Substitutions in a minibinder against a RimI-like acetylase

The starting design was a helical minibinder of 67 residues that lay across strands and neighbouring loops of its target, a ribosomal protein S18 acetylase RimI-like enzyme from Promicromonosporaceae. All structures and changes in binding described here were computed predictions, not experimental observations.

Starting design: MFTLKELFDIVRDLAPKMGDDLGKYLNEKVPEAKNVDEFIEALAKVPGGKKARQLVRVFKKLVEILN

Target: MVRTLGRSDAAHDILEELPEWFGIDRFTYEYVEAAAKFPNYVAVAAPEASPGSAPPGSSGPGVGADGGAISTEDVLGVLLLDQRYPTSAEVHLLAVRRKHHRAGIGRTLLERVEDDLRAQGVRLLSVKTFGPSAPDPGFDQTRAFYSAVGFHPVEEFPDLWVDSPCLLMVKAL

Folding the sequences together gives this model.
Amino acid sequence: MVRTLGRSDAAHDILEELPEWFGIDRFTYEYVEAAAKFPNYVAVAAPEASPGSAPPGSSGPGVGADGGAISTEDVLGVLLLDQRYPTSAEVHLLAVRRKHHRAGIGRTLLERVEDDLRAQGVRLLSVKTFGPSAPDPGFDQTRAFYSAVGFHPVEEFPDLWVDSPCLLMVKAL
Amino acid sequence: MFTLKELFDIVRDLAPKMGDDLGKYLNEKVPEAKNVDEFIEALAKVPGGKKARQLVRVFKKLVEILN
Repeated sequence: MVRTLGRSDAAHDILEELPEWFGIDRFTYEYVEAAAKFPNYVAVAAPEASPGSAPPGSSGPGVGADGGAISTEDVLGVLLLDQRYPTSAEVHLLAVRRKHHRAGIGRTLLERVEDDLRAQGVRLLSVKTFGPSAPDPGFDQTRAFYSAVGFHPVEEFPDLWVDSPCLLMVKAL
Repeated sequence: MFTLKELFDIVRDLAPKMGDDLGKYLNEKVPEAKNVDEFIEALAKVPGGKKARQLVRVFKKLVEILN
């Protein structure tokens, strides 16, 4: 399930699971602040198929479609969308909980974002990620994921980010 | 086909992050360029070389990928 909701708590929780990609210092804090500013897309675990039951074990802040709280633990992944121009947008963050990697959650989040953007007349989606000049197995997987879902590499910027190469990738919508 | 303006928005976002003078120069030149080739020629005239050449590569790559 994918929703657009301000979920800084979910973004923080997920990023703390993923230090290999995001570290645990000011980058995490900056993404948490961004979650309050940018549209959020969240993948939510499906509730149990039980007639008339409240969601079991809810334990965090948030608002669900059924009027109950959505627990932070039930948010499986988050995408923060930066929509700067009428015809283009950027994936500012895409993060999925470690135990749910390779379950198609990242693709599902992107498909929902792309559908919404197409409906608005947005024609171009970009992302910035770690560049290949600094080899890292986790970021090799990240670039492979973006390529598999139709992003094309444009240029690596060695000094756009402090201490990290930045690769710009784009997809036509 | 993507228009010059649509492709420019990505370059316009990058240029200030690469250098204040480059961002200012691009904002002055985009309204004057009528097509991709004129825009590339304008970028080639920017002093300071490496960053302007990098933006030319970005723009050419965008045209290649998207058109």

Below, residues numbered up to 67 belong to the binder, and all higher numbers to the target. The binder's N-terminal loop and helix 1 met target Tyr85, Thr87, Arg123 and Leu124, with Glu6 forming a salt bridge to Arg123. Helix 4 followed the target strand from His152 to Phe157 and reached Val170 and Ala172. Each trial was made from, and compared with, the best design so far, called the baseline.

1. R57S replaced an arginine in helix 4 that formed a salt bridge with target Glu155. The modelled interaction was essentially unchanged, and the baseline was kept. Ser57 hydrogen-bonded to Glu155, which may have compensated for the lost ion pair.

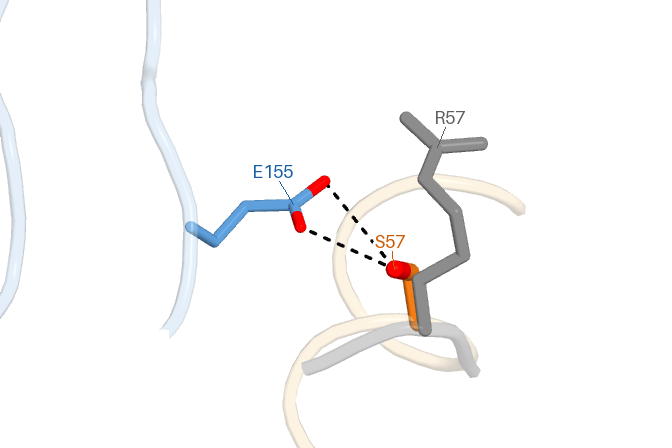
R57S beside target Glu155, with the old side chain in gray, the new one in orange and the target in blue. Dashes in these pictures mark polar contacts in a single prediction; a bond that most other predictions lack is treated as absent in the text.

2. R57E+L62F changed the same arginine along with Leu62, which rested on target Val154 and Val170. The pair was predicted to destabilize the complex and was dropped. The variant could not be placed reliably, so its contacts were unknown. Repulsion between Glu57 and Glu155, or crowding by the phenyl ring, may have contributed.

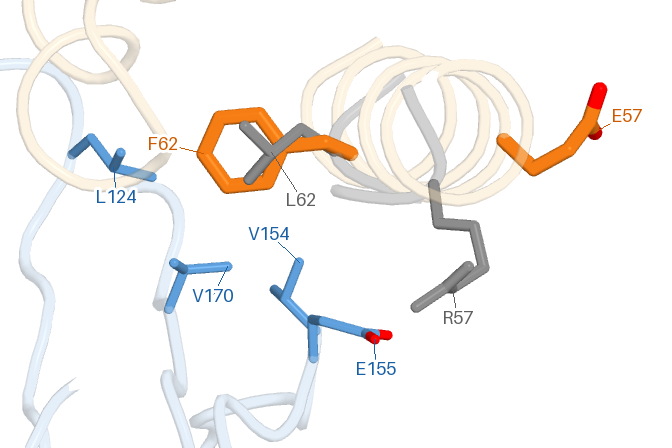
R57E+L62F with target Leu124, Val154, Glu155 and Val170.

3. K17Q+M18I altered helix 1, where Lys17 lay near the positive charges of target Arg84 and Lys128, and Met18 touched Phe157. The modelled interaction got stronger, and this variant became the baseline. Gln17 hydrogen-bonded to Lys128, Ile18 kept the Phe157 contact, and Lys50 gained a salt bridge to Asp159. Exchanging repulsion for a hydrogen bond was a plausible cause, although the substitutions were not tested separately.

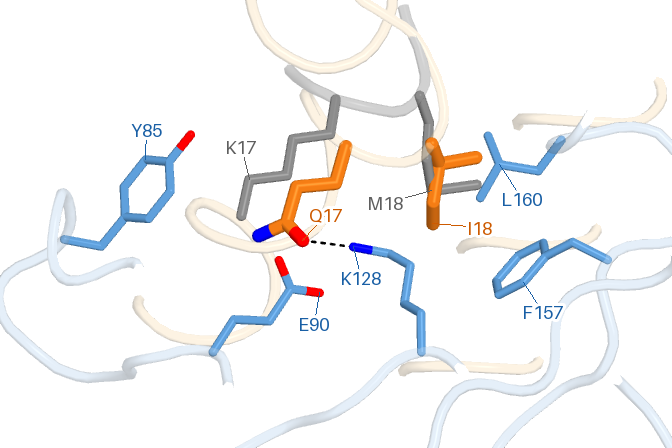
K17Q+M18I near target Tyr85, Glu90, Lys128 and Phe157, with the old binder laid onto the new pose.

4. M1D+D13V replaced Met1, which grazed target Arg123, and Asp13 of helix 1, which lay against Tyr85 and hydrogen-bonded to the backbone and side chain of Ser88. A weaker modelled interaction left the baseline in place. Asp1 made a backbone hydrogen bond to Arg123, while Val13 kept only the Tyr85 contact. Valine's side chain cannot form hydrogen bonds, which probably mattered beside Ser88.

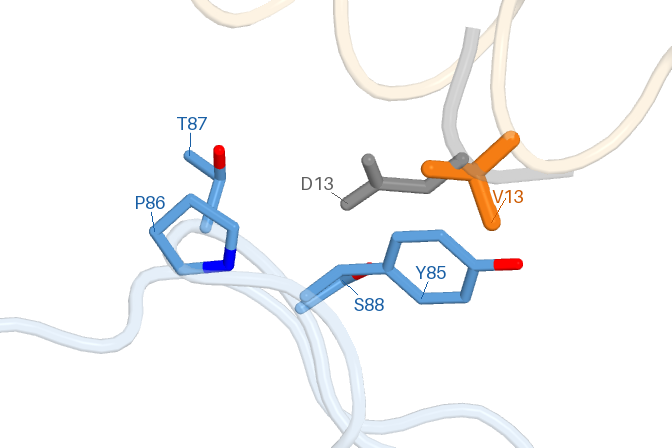
D13V beside target Tyr85, Pro86, Thr87 and Ser88.

5. E6P+L14Y changed Glu6, the partner of target Arg123, and Leu14, which only brushed Leu168. The combination was predicted to destabilize the complex greatly and was discarded. Pro6 met Thr87, Arg123 and Leu124, and Tyr14 reached Lys128, Phe157, Leu160 and Leu168, but the binder shifted and Phe2 left Arg123 and Ala172. The lost salt bridge, a proline in helix 1 and the bulk of tyrosine could each have outweighed the added packing.

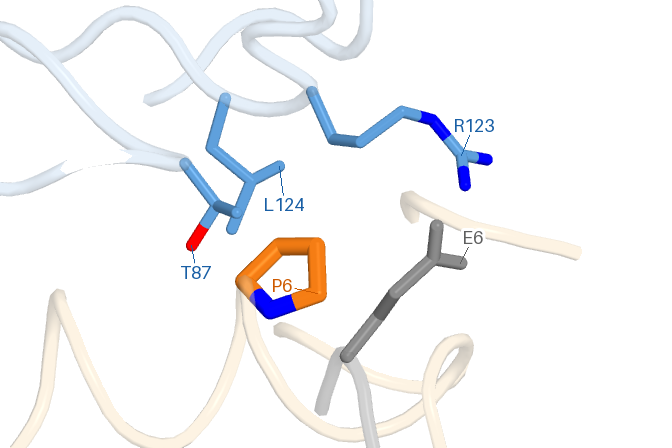
E6P with target Thr87, Arg123 and Leu124.

6. D13S+Q54E replaced the aspartate bonded to target Ser88 and a helix 4 glutamine lying on Phe157. Predicted stability stayed about the same, so neither was adopted. Ser13 still touched Tyr85 and bonded to the Ser88 side chain, and Glu54 remained on Phe157. A small polar residue seemed able to do much of the work of Asp13.

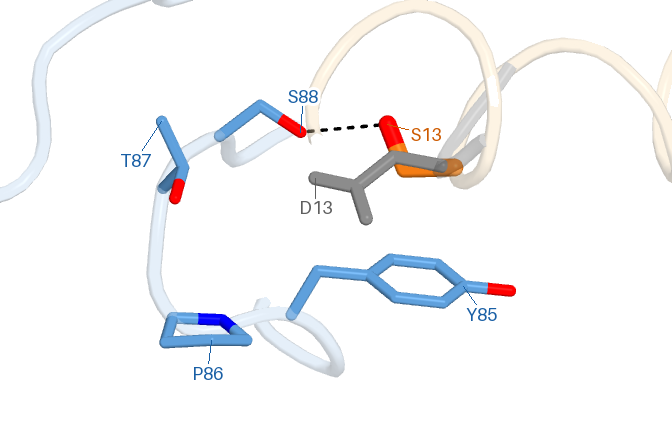
D13S beside target Tyr85, Pro86, Thr87 and Ser88.

7. F2T+D13R paired another change at Asp13 with replacement of Phe2, a loop residue lying against target Arg123 and Ala172. The modelled interaction became much weaker, and the baseline stood. Thr2 scarcely reached Arg123, whereas Arg13 retained Tyr85 and the Ser88 side-chain bond but not the backbone bond. Both the missing aromatic ring and the long cationic side chain were possible causes.

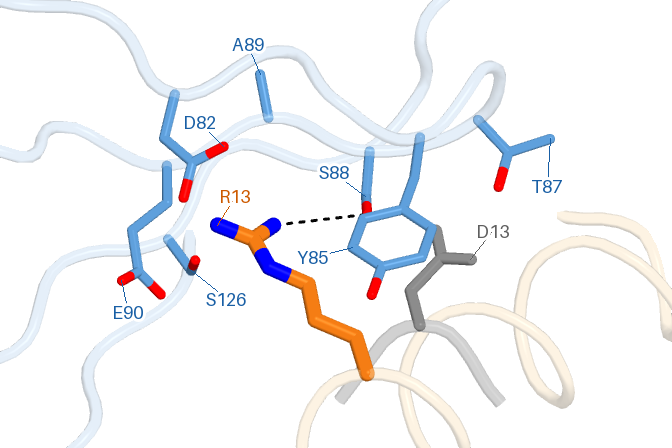
D13R among target residues including Asp82, Tyr85, Ser88 and Glu90.

8. F2A+D13K changed the same positions, facing target Arg123 and Ser88 respectively. This variant was predicted to destabilize the complex and was not kept. Ala2 made only marginal contact with Arg123, and Lys13 traded the Ser88 hydrogen bonds for salt bridges to Asp82 and Glu90, close to the like-charged Arg84. The new ion pairs apparently did not repay what was lost.

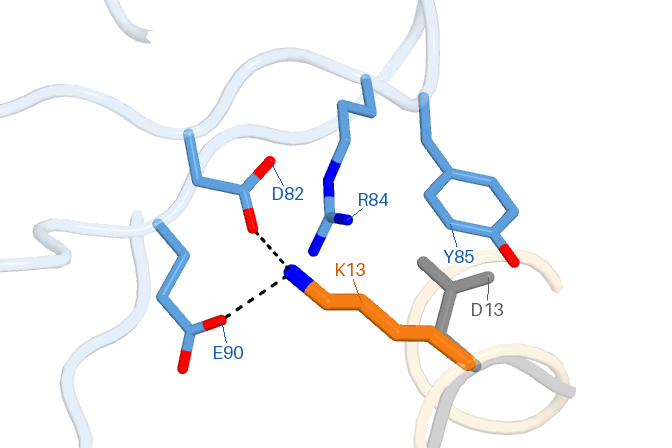
D13K near target Asp82, Arg84, Tyr85 and Glu90, with the old binder laid onto the new pose.

9. E6D+V58I shortened the glutamate at target Arg123 and enlarged Val58, which sat on Val154, Glu155 and Phe157. The modelled interaction weakened, and the pair was dropped. Asp6 kept the salt bridge but no longer packed against Arg123. Ile58 retained the valine's neighbours, while Leu62 lost Val170. Shorter reach at position 6 or crowding at position 58 may have been responsible.

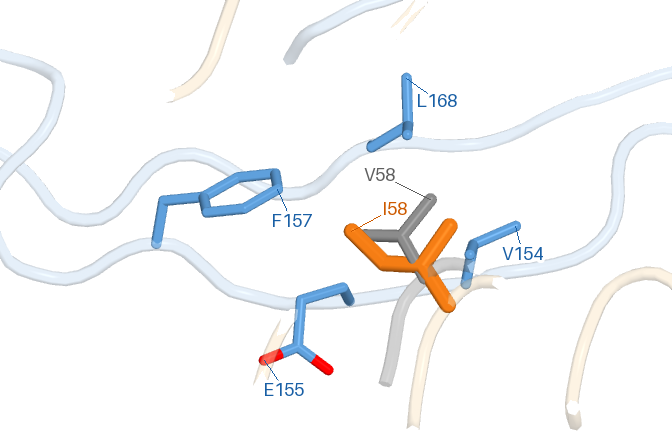
V58I with target Val154, Glu155, Phe157 and Leu168.

10. Q54W+V58R replaced two helix 4 residues that both touched target Phe157. A large destabilization was predicted, and the baseline was retained. No dependable binding geometry emerged. The face lying against this strand may have lacked room for such large side chains, or tolerated a partly buried charge poorly.

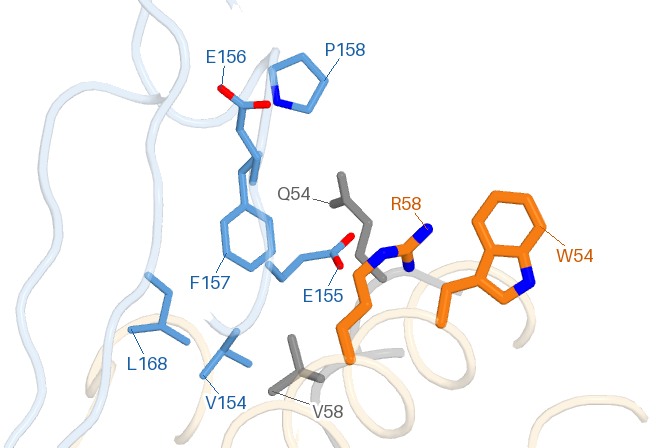
Q54W+V58R near target Val154 to Pro158 and Leu168, with the variant laid onto the earlier design's pose.

11. R12Q changed a helix 1 arginine that had no consistent contact with the target. The modelled interaction got weaker, so Arg12 stayed. Gln12 also lacked a steady partner. Elsewhere, Asp9 gained a hydrogen bond to Thr87 and the Lys50 salt bridge to Asp159 disappeared, but the contacts offered no clear explanation.

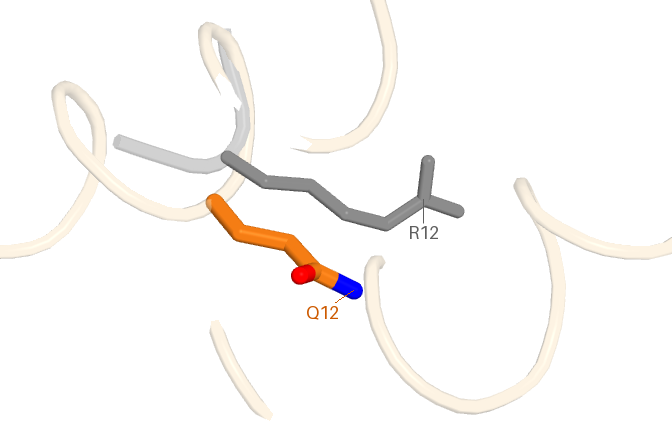
R12Q, with no target residue close enough to be drawn.

12. E6Q+V58I neutralized the glutamate paired with target Arg123 and again enlarged the valine on Val154, Glu155 and Phe157. The substitutions were predicted to destabilize the complex and were set aside. Gln6 hardly touched Arg123, and Ile58 found no new partner. Loss of the salt bridge was a likely cost, although V58I, shared with trial 9, could have contributed to both results.

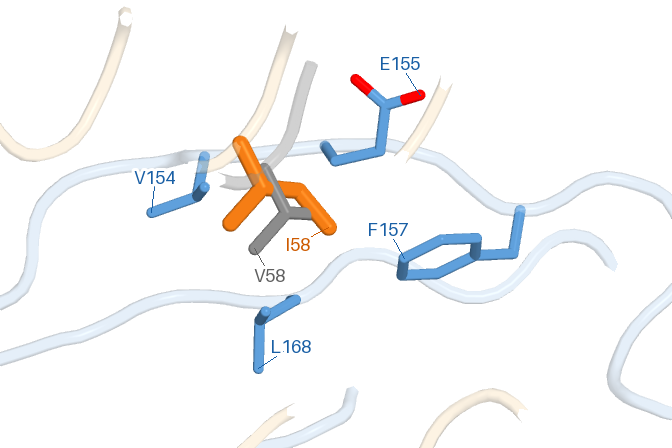
V58I beside target Val154, Glu155, Phe157 and Leu168.

13. F2H+E6P replaced the phenylalanine and glutamate that both leaned on target Arg123. The baseline was kept because the modelled interaction weakened. His2 had no lasting target contact, and Pro6 touched Thr87, Arg123 and Leu124 without a salt bridge. As in trial 5, proline's packing seemed a poor exchange for the original arrangement around Arg123.

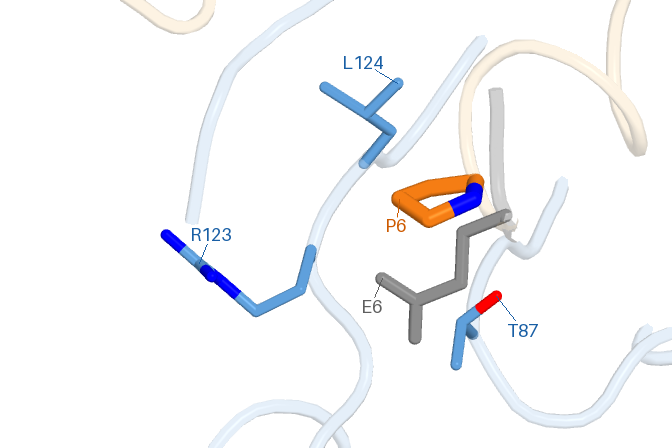
E6P near target Thr87, Arg123 and Leu124, with the old binder laid onto the new pose.

14. D9Q replaced a helix 1 aspartate that only just reached target Thr87. It was predicted to stabilize the complex and entered the baseline. Gln9 settled against Pro86 and Thr87, and Asp13 gained contact with Pro86. The longer, neutral side chain probably fitted this target loop more closely.

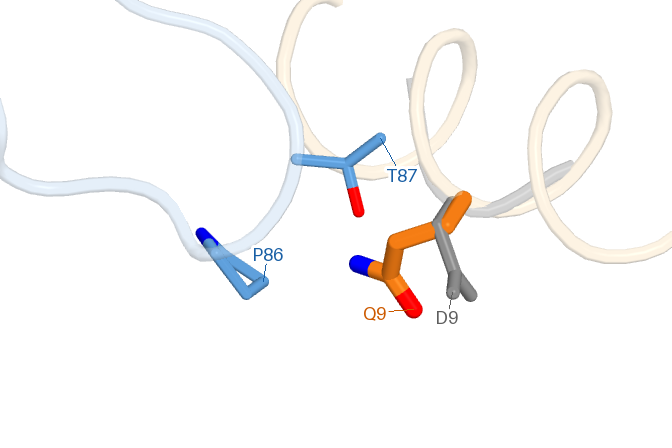
D9Q with target Pro86 and Thr87.

15. M1F+L62R changed Met1, at the fringe of target Arg123, and Leu62, which rested on Val170. The modelled interaction got far weaker, and the variant was discarded. Its position on the target was too uncertain to assign contacts. Arginine was probably ill suited to this nonpolar patch and, like phenylalanine in trial 2, may have been too large, though neither was tested alone.

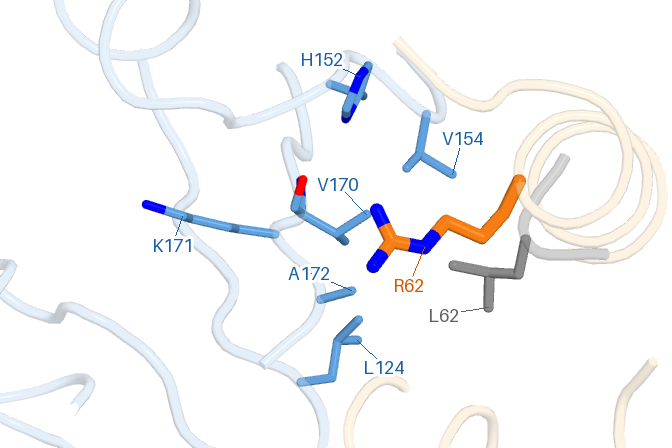
L62R near target Leu124, His152, Val154 and Val170, with the variant laid onto the earlier design's pose.

16. D13H replaced an aspartate that now touched target Tyr85 and Pro86 and hydrogen-bonded to the Thr87 and Ser88 backbone and the Ser88 side chain. Destabilization was predicted, and Asp13 was retained. His13 kept only Tyr85, and Gln9 exchanged its loop packing for a hydrogen bond to Thr87. This single substitution suggested that the site preferred a compact hydrogen-bond acceptor to a ring.

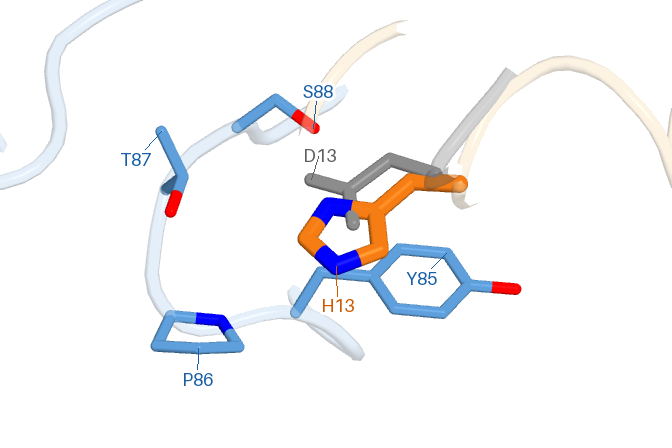
D13H beside target Tyr85, Pro86, Thr87 and Ser88.

17. M1S+K61R altered Met1, which skimmed target Arg123, and Lys61 of helix 4, which lay on Val154. The modelled interaction strengthened, and both were carried forward. Ser1 remained peripheral, while Arg61 kept Val154 and added a hydrogen bond to the Pro153 backbone. The reach of the guanidinium group was the likelier explanation, but a contribution from Ser1 could not be excluded.

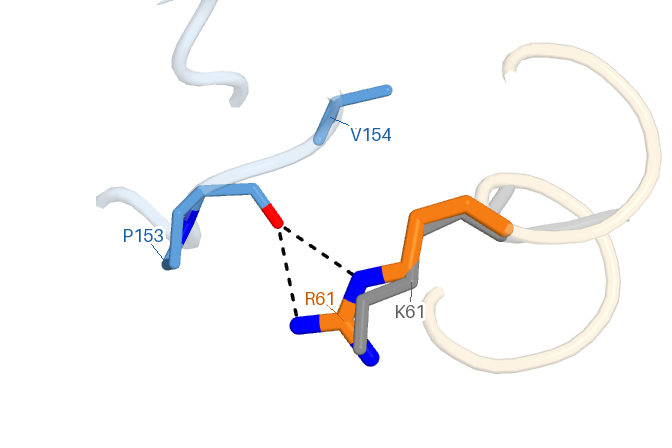
K61R with target Pro153 and Val154.

18. P16S+I65L replaced a helix 1 proline touching target Tyr85 and a helix 4 isoleucine touching His152. Together they were predicted to stabilize the complex, giving a new baseline. Both positions kept their partners. Leu14 now packed against Leu124 and Leu168, and Asp13 against Ser88, although Gln17 lost a hydrogen bond to Lys128 and Leu62 and Leu66 drew away from Val170 and Ala172. Serine and leucine generally suit helices better than the residues they replaced, so either may have eased a small repacking.

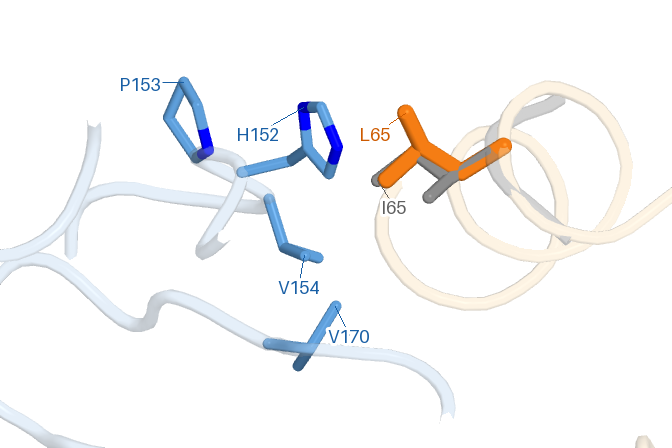
I65L with target His152, Pro153, Val154 and Val170.

19. R12Q+L66F changed Arg12, still without a steady target partner, and Leu66, which lightly touched Leu124 and Ala172. The modelled interaction held about level, and the baseline was unchanged. Gln12 again found no partner, while Phe66 lay against His152, Val170 and Ala172. The ring's packing may have offset the cost of R12Q seen on an earlier baseline in trial 11.

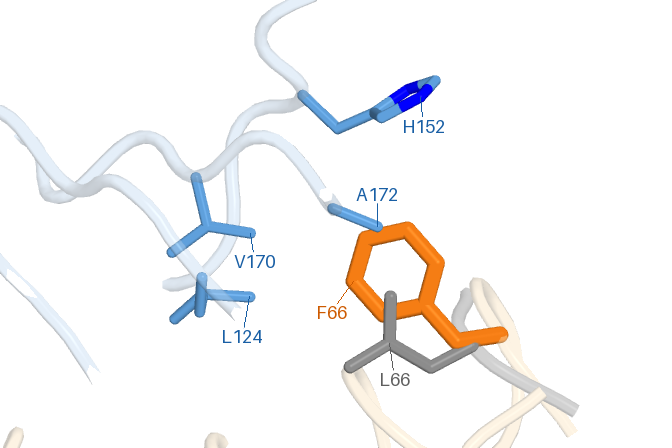
L66F with target Leu124, His152, Val170 and Ala172.

The best design was that of trial 18, carrying M1S+D9Q+P16S+K17Q+M18I+K61R+I65L. Its modelled interaction was much stronger than that of the starting design, and its interface was predicted with confidence.

Final design: SFTLKELFQIVRDLASQIGDDLGKYLNEKVPEAKNVDEFIEALAKVPGGKKARQLVRVFKRLVELLN

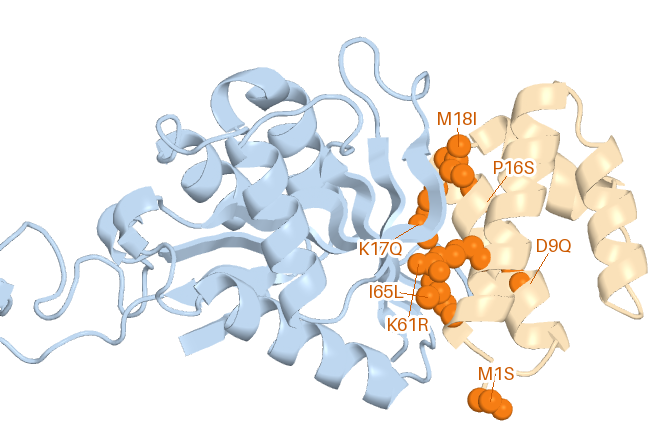
The whole final complex, with the target in pale blue, the binder in pale orange and the side chains that differ from the start as orange spheres.

On the helix 1 side, the predictions favored Phe2 and Glu6 around target Arg123, supplying an aromatic ring and an acid long enough both to pack and to form a salt bridge. The target stretch from Tyr85 to Ser88 suited glutamine at position 9 and a small hydrogen-bonding residue at position 13, with serine at 16 alongside. Neutral, polar Gln17 bonded to Ser88 and Ser126 near Lys128. Aliphatic Ile10, Leu14 and Ile18 covered Leu124, Leu168 and Phe157.

On helix 4, the favored design kept modest aliphatic side chains at positions 58, 62 and 65, Gln54 on target Phe157, and Arg61 reaching the Pro153 backbone. Lys50 and Arg57 paired with Asp159 and Glu155, although serine served about as well at 57. The predictions argued against replacing Phe2 with smaller or more polar residues, proline at 6, glutamine at 12, large or nonpolar residues at 13, and bulky or charged residues at 58 and 62. Except for R12Q and D13H, those cautions rested on paired substitutions and were correspondingly less certain.